# Fitting a nanobody to a basic face of ribosomal protein bS16

A surface rich in arginine and lysine poses an awkward chemical problem. Its charged tips are comfortable in water, so a binder that covers them has to replace that lost hydration while also fitting the greasy side chains scattered among them. The site here is such a mixture, spread over the strands and loops of small ribosomal subunit protein bS16 from Campylobacter jejuni.

Target sequence: MTVIRLTRMGRTKRPFYRIVVTDSRKRRDGGWIESIGYYNPMVEPEVIKVDAERLAYWKSVGAKLSDKVASITSK

Starting nanobody: QVQLVESGGGLVQPRGSLRLSCAASGFTSSIIFMSWYRQAPGKEREMVSTIWLEDGDKNYSDSVKGRFTISRDNAKNTVYLHMNSLKPEDTAVYYCNAMAGFRDPWGQGTQVTVSS

Predicted starting complex, target first:
């Protein structure tokens, strides 16, 4: 199943996330089909960057957004 | 855009050392961090090490911690992976990747083979 989710970049004190399209059965720290943006929660205001065309495409072909991705991309 | 070119792979003896290079070109000021990944035959690609370009902070997977070192040459827009105490299990295609906006380019990969 294709999902759009966050992949954390491995810094405990300074989280930074890729927004990636991947298979739900794959390891979270391994690979992805496509990277479509990033999310930096450590700045004010938070930085949310998403390629709107790629997001729309993957949604149109049935990719499921994780709850967090759905929340940050609805703003 | 950012382009990445890996080099430095090859055949090496167990417990040997090797240095990989990843040269970045193009709009390199947009790069937030650079990472090394590897993929062995029949396995999923896995993260090896990441370096944050702003402050030089580094991260390593547990499988390479203490053996590999990531470093940066600011003058050349180049990131290195210094691999020591190499094992046959380190045999893989090593890929460079950069976080540079929406699109996170991959290099073509460089083969590292540790003979048994």
């Amino acid at each position: 199943m294709t999902v759009i989710r966050l992949t954390r970049m491995g810094r405990t004190k300074r989280p930074f996330y890729r927004i990636v399209v991947t298979d739900s059965r794959k390891r979270r720290d391994g690979g992805w089909i496509e990277s479509i943006g990033y999310y930096n929660p450590m700045v004010e205001p938070e930085v949310i960057k998403v390629d709107a065309e790629r997001l729309a495409y993957w949604k149109s072909v049935g990719a499921k957004l994780s709850d967090k991705v759905a929340s940050i991309t609805s703003k | 855009q950012v382009q990445l070119v890996e080099s430095g792979g090859g055949l090496v003896q167990p417990r040997g050392s090797l240095r990989l290079s990843c040269a970045a070109s193009g709009f390199t000021s947009s790069i937030i961090f650079m990472s090394w990944y590897r993929q062995a035959p029949g396995k999923e690609r896995e993260m090896v090490s990441t370096i944050w370009l702003e402050d030089g902070d580094k991260n390593y997977s547990d499988s390479v911690k203490g053996r590999f070192t990531i470093s940066r040459d600011n003058a050349k827009n180049t990131v290195y992976l210094h691999m020591n105490s190499l094992k046959p299990e380190d045999t893989a295609v090593y890929y460079c990747n950069a976080m540079a906006g929406f699109r996170d380019p991959w290099g073509q990969g460089t083969q590292v083979t540790v003979s048994s």

Every structure and binding effect below is computed, and none has been measured. Residues are numbered sequentially along each chain, without an antibody numbering scheme. Each candidate is built from the working design, the best so far, and compared with it.

## CDR3 and CDR2 on either side of the target's Phe16

Checked in silico, the first candidate, M99L, looks like a wash. The binder's Met99, in CDR3, rests against the target's Phe16, Arg18 and Tyr38. Leucine keeps both aromatic neighbors and loses the arginine, which suggests that either nonpolar side chain can do the job. Met99 stays.

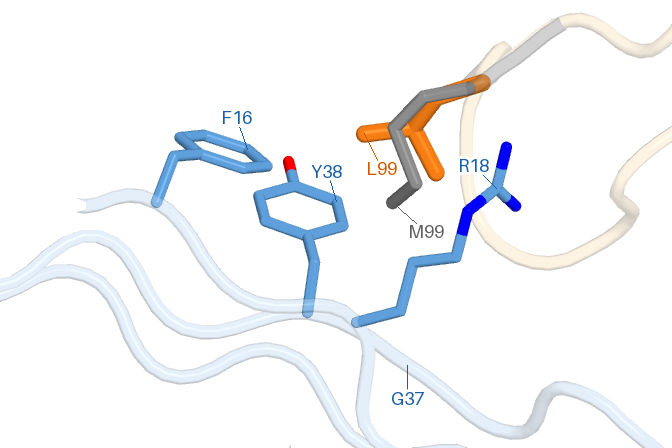
M99L near the target's Phe16, Arg18, Gly37 and Tyr38, with the old side chain gray, the new one orange and target residues blue. Dashes in these pictures mark polar contacts in a single prediction; a bond that most other predictions lack is treated as absent in the text.

With W52F and K58F in place in CDR2, predicted binding is about the same as for the working design. The smaller ring at 52 keeps the target's Phe16 and trades Arg11 for Met9 and Gly10. Position 58, previously without a steady partner, gains a backbone hydrogen bond to that arginine, but the binder's Asp55 loses its salt bridge to it. Gains and losses may cancel, and neither change is kept.

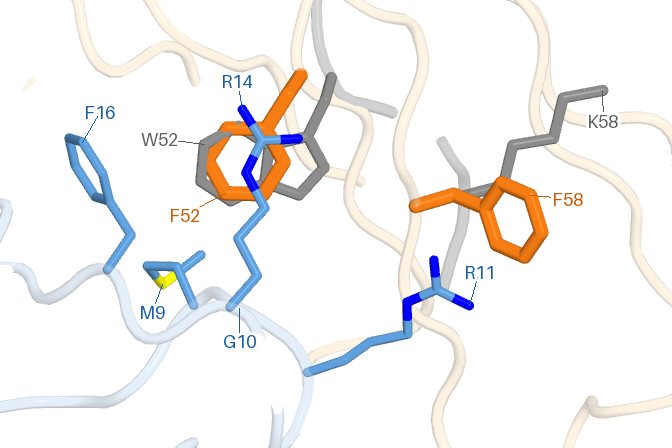
W52F and K58F with the target's Met9, Gly10, Arg11, Arg14 and Phe16.

For binding to the target, D104S is predicted to be beneficial. The binder's Asp104, in CDR3, forms a salt bridge with the target's Arg18 and a hydrogen bond with its Ser35. Serine hydrogen-bonds to the arginine and touches the target's Trp32, while the binder's Phe102 gains a backbone hydrogen bond with the target's Gly37. Giving up a salt bridge can pay because a carboxylate is costly to strip of water, and a small hydroxyl may serve Arg18 more cheaply. D104S joins the working design.

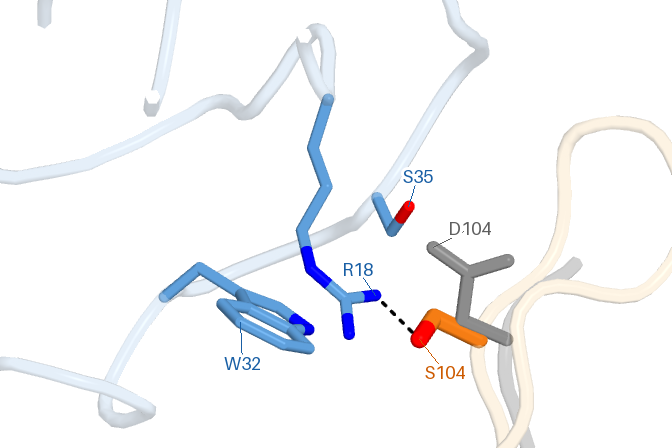
D104S with the target's Arg18, Trp32 and Ser35.

Modelled next, F102Y appears to make little difference. The binder's Phe102 lies against the target's Lys49 and Asp51, with backbone hydrogen bonds to Ser35 and Gly37. Tyrosine loses those bonds but adds packing against the target's Ile36 and Val50, apparently an even exchange. Phenylalanine stays.

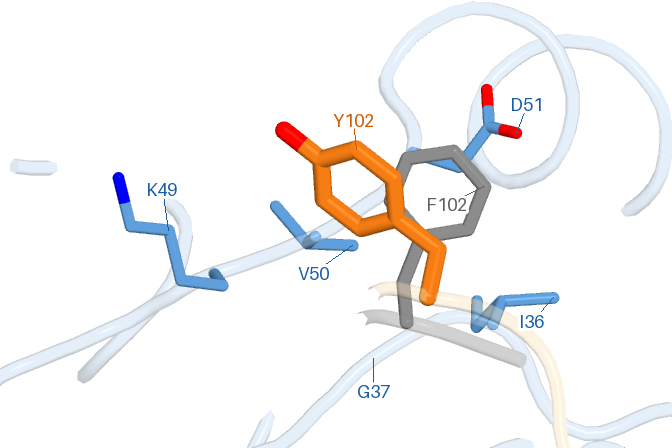
F102Y with the target's Ile36, Gly37, Lys49, Val50 and Asp51.

With W52Q, computed binding is again about level with the working design. The binder's Trp52 covers the target's Arg11 and Phe16, whereas glutamine only grazes Arg14. Nearby, the binder's Thr50 gains a hydrogen bond to the backbone of the target's Met9. That so large a ring can go without a clear penalty hints that it contributes little overall. The change is not kept.

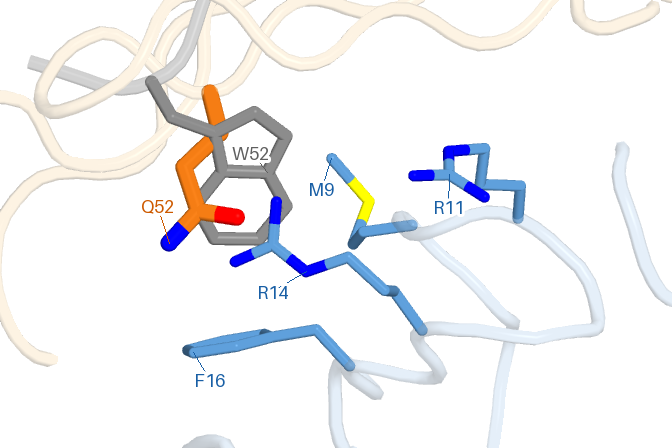
W52Q with the target's Met9, Arg11, Arg14 and Phe16.

## The CDR3 loop along the target's strands

G101R is predicted to be detrimental. The binder's Gly101 only brushes the target's Tyr38, and the arginine variant yields no reliable pose from which to read contacts. The loop may need glycine's flexibility, or a new positive charge may be unwelcome on this basic surface. Gly101 stays.

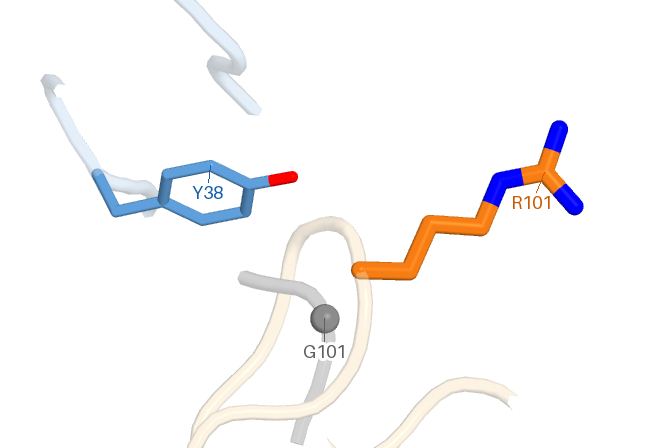
G101R beside the target's Tyr38.

Tested computationally, F102W with S104I looks like a large step down. The pair enlarges the ring beside the target's Lys49 and Asp51 and removes the hydroxyl that bonds to its Arg18. The complex can no longer be modelled with confidence. Crowding and a lost polar partner are both plausible, but the blame cannot be divided, and both changes are dropped.

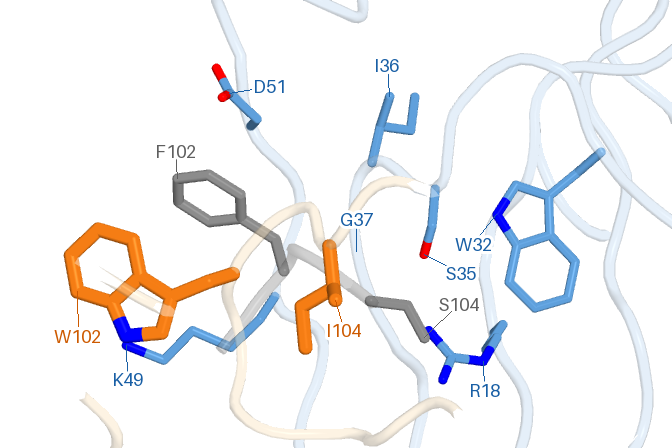
F102W and S104I with the target's Arg18, Trp32, Ser35, Lys49 and Asp51.

With F102D in place, predicted binding is far weaker than for the working design. No dependable pose emerges. Aspartate might seem a natural partner for the target's Lys49, but it removes the ring's nonpolar surface and would put a negative charge near the target's Asp51. Either could explain the loss, and the change is discarded.

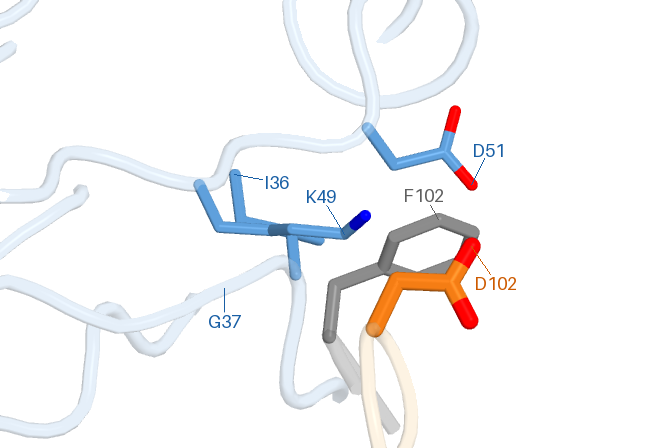
F102D laid onto the earlier design's pose, with the target's Ile36, Gly37, Lys49 and Asp51.

Together, M99T and F102Y are computed to be strongly detrimental. The pose is too uncertain to describe. Since F102Y alone is neutral in this same design, suspicion falls on the threonine or on the combination. Short and polar, it probably cannot reach the target's Phe16 and Tyr38 as methionine and leucine do. Neither change is kept.

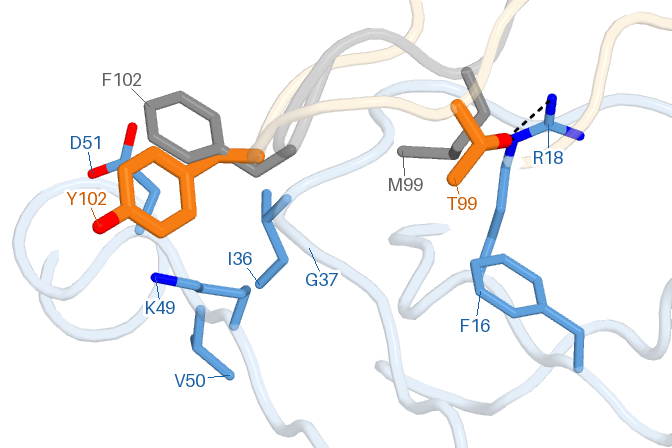
M99T and F102Y with the target's Phe16, Arg18, Ile36, Lys49, Val50 and Asp51.

## Around the target's Met9 and Arg18

Checked on its own in silico, W52F looks like a major upgrade. Tryptophan leans on the target's Arg11 and Phe16, while phenylalanine settles against Met9, Gly10 and Phe16. The binder's Asn59 gains a hydrogen bond to the backbone of that methionine, and its Asp57 meets the target's Arg14, although CDR3 loses its backbone bond to the target's Gly37.

A compact ring seems to fit this patch better than the bulky indole while supplying packing that glutamine lacks. The earlier, neutral pairing includes K58F and lacks D104S, so either difference could mask the benefit there. W52F is carried forward.

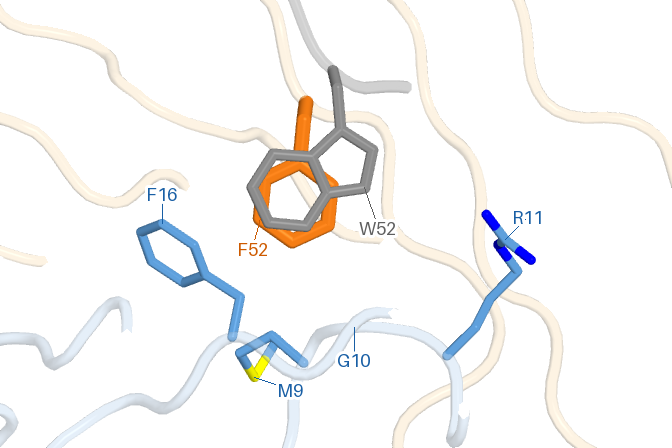
W52F with the target's Met9, Gly10, Arg11 and Phe16.

With I32F and T50W, binding is expected to be far weaker. In the working design, the binder's Ile32, in CDR1, touches the target's Tyr38, and its Thr50, in CDR2, touches the target's Met9. Enlarging both leaves no trustworthy pose. Overpacking is a reasonable guess, though it cannot be pinned on either change, and both are dropped.

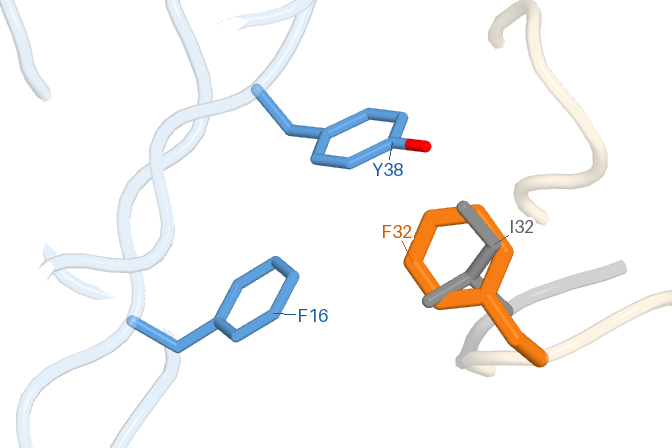
I32F laid onto the earlier design's pose, with the target's Phe16 and Tyr38.

For target binding, K58Y is predicted to be harmful. Lysine and tyrosine alike make only glancing contact with the target's Arg11, so the contacts do not explain the decline. Lys58 stays.

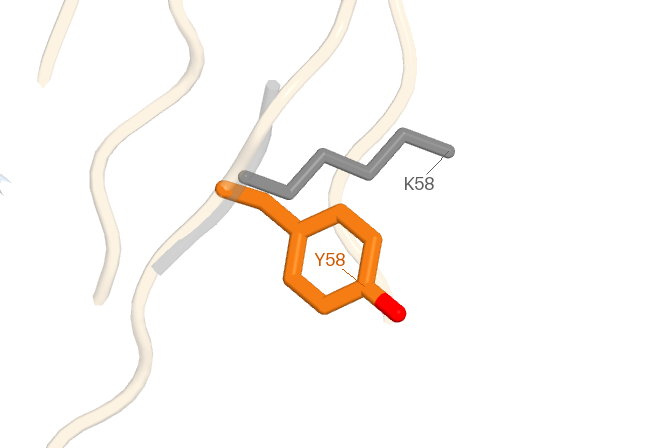
K58Y, with no target residue close enough to be drawn.

Run through the computation, N97Y looks like a severe downgrade. The binder's Asn97, at the base of CDR3, hydrogen-bonds to the target's Arg18 and sits against its Trp32. Tyrosine gives no convincing pose. The small amide probably satisfies the arginine in a space too tight for a ring, and it is retained.

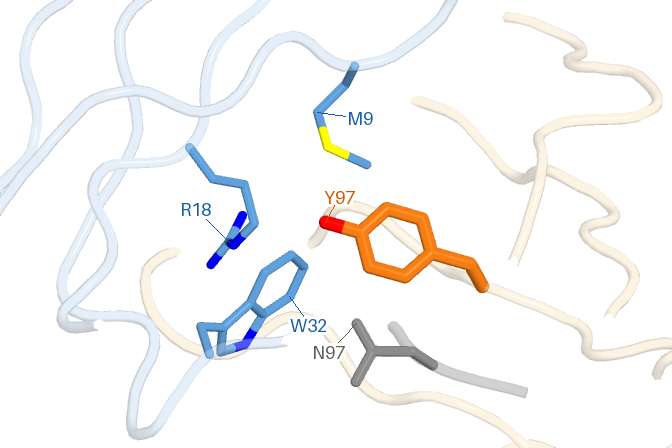
N97Y with the target's Met9, Arg18 and Trp32.

With S35T and F102L in place, modelled binding is stronger than for the working design. The binder's Ser35, in CDR1, scarcely reaches the target's Met9 and Arg18, whereas threonine, with its extra methyl group, packs against the methionine. Leu102 touches the same target residues as the ring it replaces: Lys49, Val50 and Asp51.

The framework also engages further, as the binder's Tyr37 hydrogen-bonds to the target's Arg18 and its Arg45 to the backbone of the target's Gly30. The pair may let the whole face seat more snugly, but neither change can be credited alone. Both are carried forward.

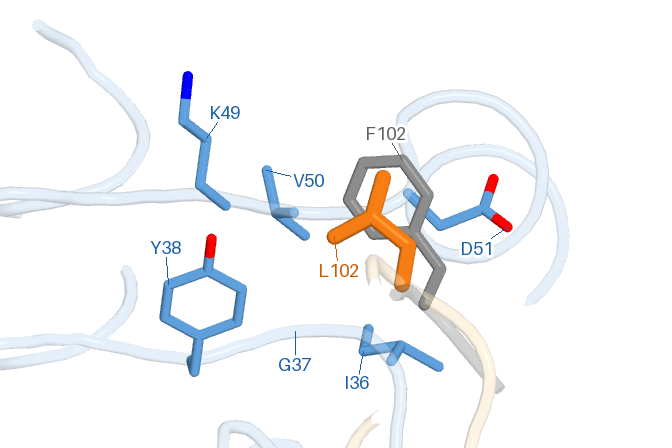
F102L with the target's Ile36, Gly37, Tyr38, Lys49, Val50 and Asp51.

T50F is predicted to be highly detrimental. The binder's Thr50 now only skims the target's Met9, and phenylalanine packs against both Met9 and Gly10. However, the binder's Thr35 loses its contact with that methionine, and its Tyr37 loses the target's Arg18 and Gly30. The ring seems to win local contacts by displacing better ones, which would also fit the poor showing of the pair containing T50W. Thr50 stays.

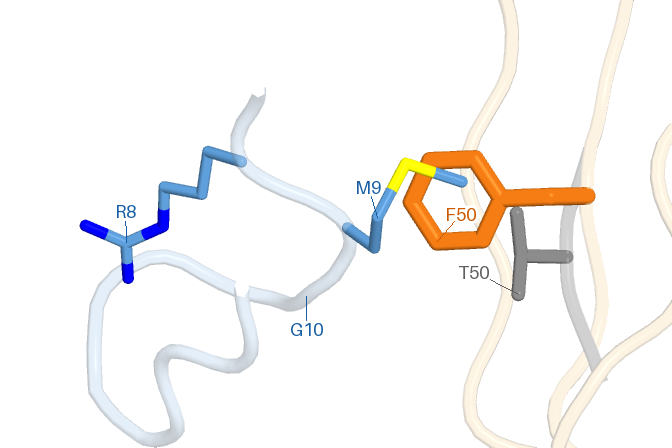
T50F with the target's Arg8, Met9 and Gly10.

## Nonpolar side chains in CDR1 and CDR3

In silico, M34I looks neutral. Neither side chain at this CDR1 position has a steady contact with the target, consistent with a residue that faces into the nanobody. Met34 stays.

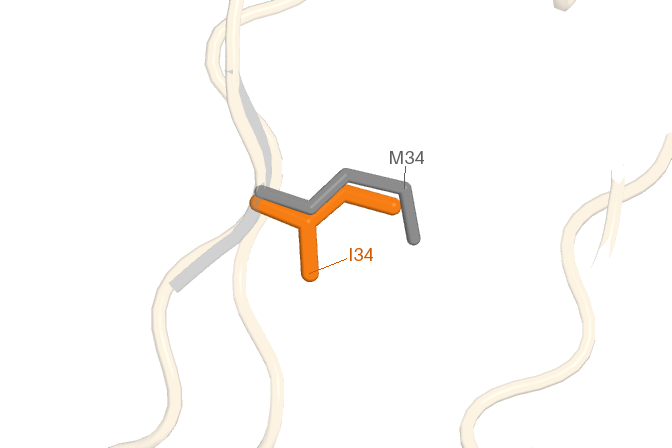
M34I, with no target residue near enough to show.

With M99L in the current working design, predicted binding is about unchanged. Methionine now lies against the target's Gly37 and Tyr38, and leucine against Phe16 and Tyr38. As before, the two appear interchangeable, and Met99 remains.

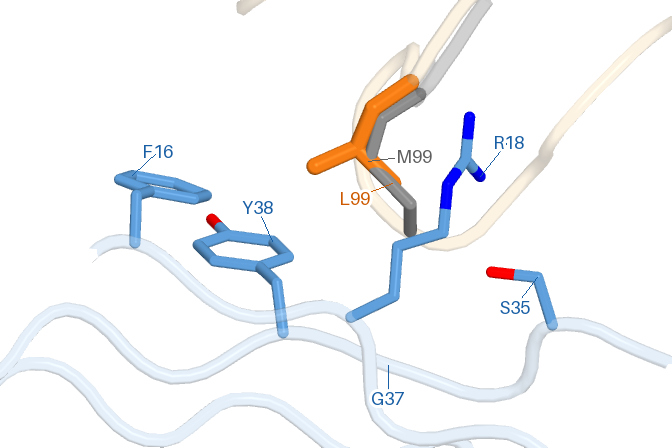
M99L with the target's Phe16, Arg18, Ser35, Gly37 and Tyr38.

## What this face of bS16 wants

The best design overall carries S35T, W52F, F102L and D104S. It is predicted to bind far better than the starting nanobody, with a confidently modelled interface.

Final sequence: QVQLVESGGGLVQPRGSLRLSCAASGFTSSIIFMTWYRQAPGKEREMVSTIFLEDGDKNYSDSVKGRFTISRDNAKNTVYLHMNSLKPEDTAVYYCNAMAGLRSPWGQGTQVTVSS

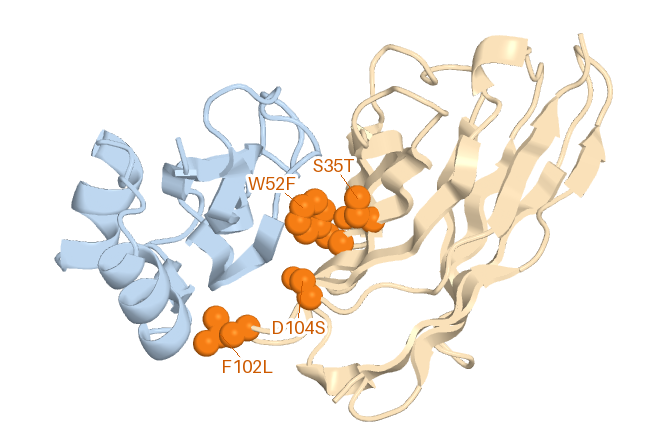
The whole final complex, with the target pale blue, the binder pale orange and side chains that differ from the start as orange spheres.

The predictions favor modestly sized, largely nonpolar side chains over the target's Met9, Phe16 and Tyr38. Phe52 brings the clearest single gain, and the binder's Ile32, Phe33 and Thr35 share that surface, with methionine or leucine at 99. Against the target's Lys49, Val50 and Asp51, position 102 takes phenylalanine, tyrosine or, alongside Thr35, leucine.

At the target's Arg18, the models prefer neutral hydrogen-bonding partners, supplied by the binder's Tyr37, Asn97 and Ser104. Salt bridges remain at the target's Arg11 and Arg14, through the binder's Asp55 and Asp57, although no candidate tests those positions. The binder's Asn59 bonds to the neighboring target backbone, and its framework Tyr37 and Trp106 cover the target's Trp32.

The predictions argue against large rings at binder positions 50 and 97, tyrosine at 58, arginine at 101 and aspartate at 102. Threonine at 99, phenylalanine at 32, tryptophan at 102 and isoleucine at 104 are suspect, but appear only in paired changes. Overall, the models favor side chains that fit without displacing their neighbors, even at the price of a salt bridge or a larger ring.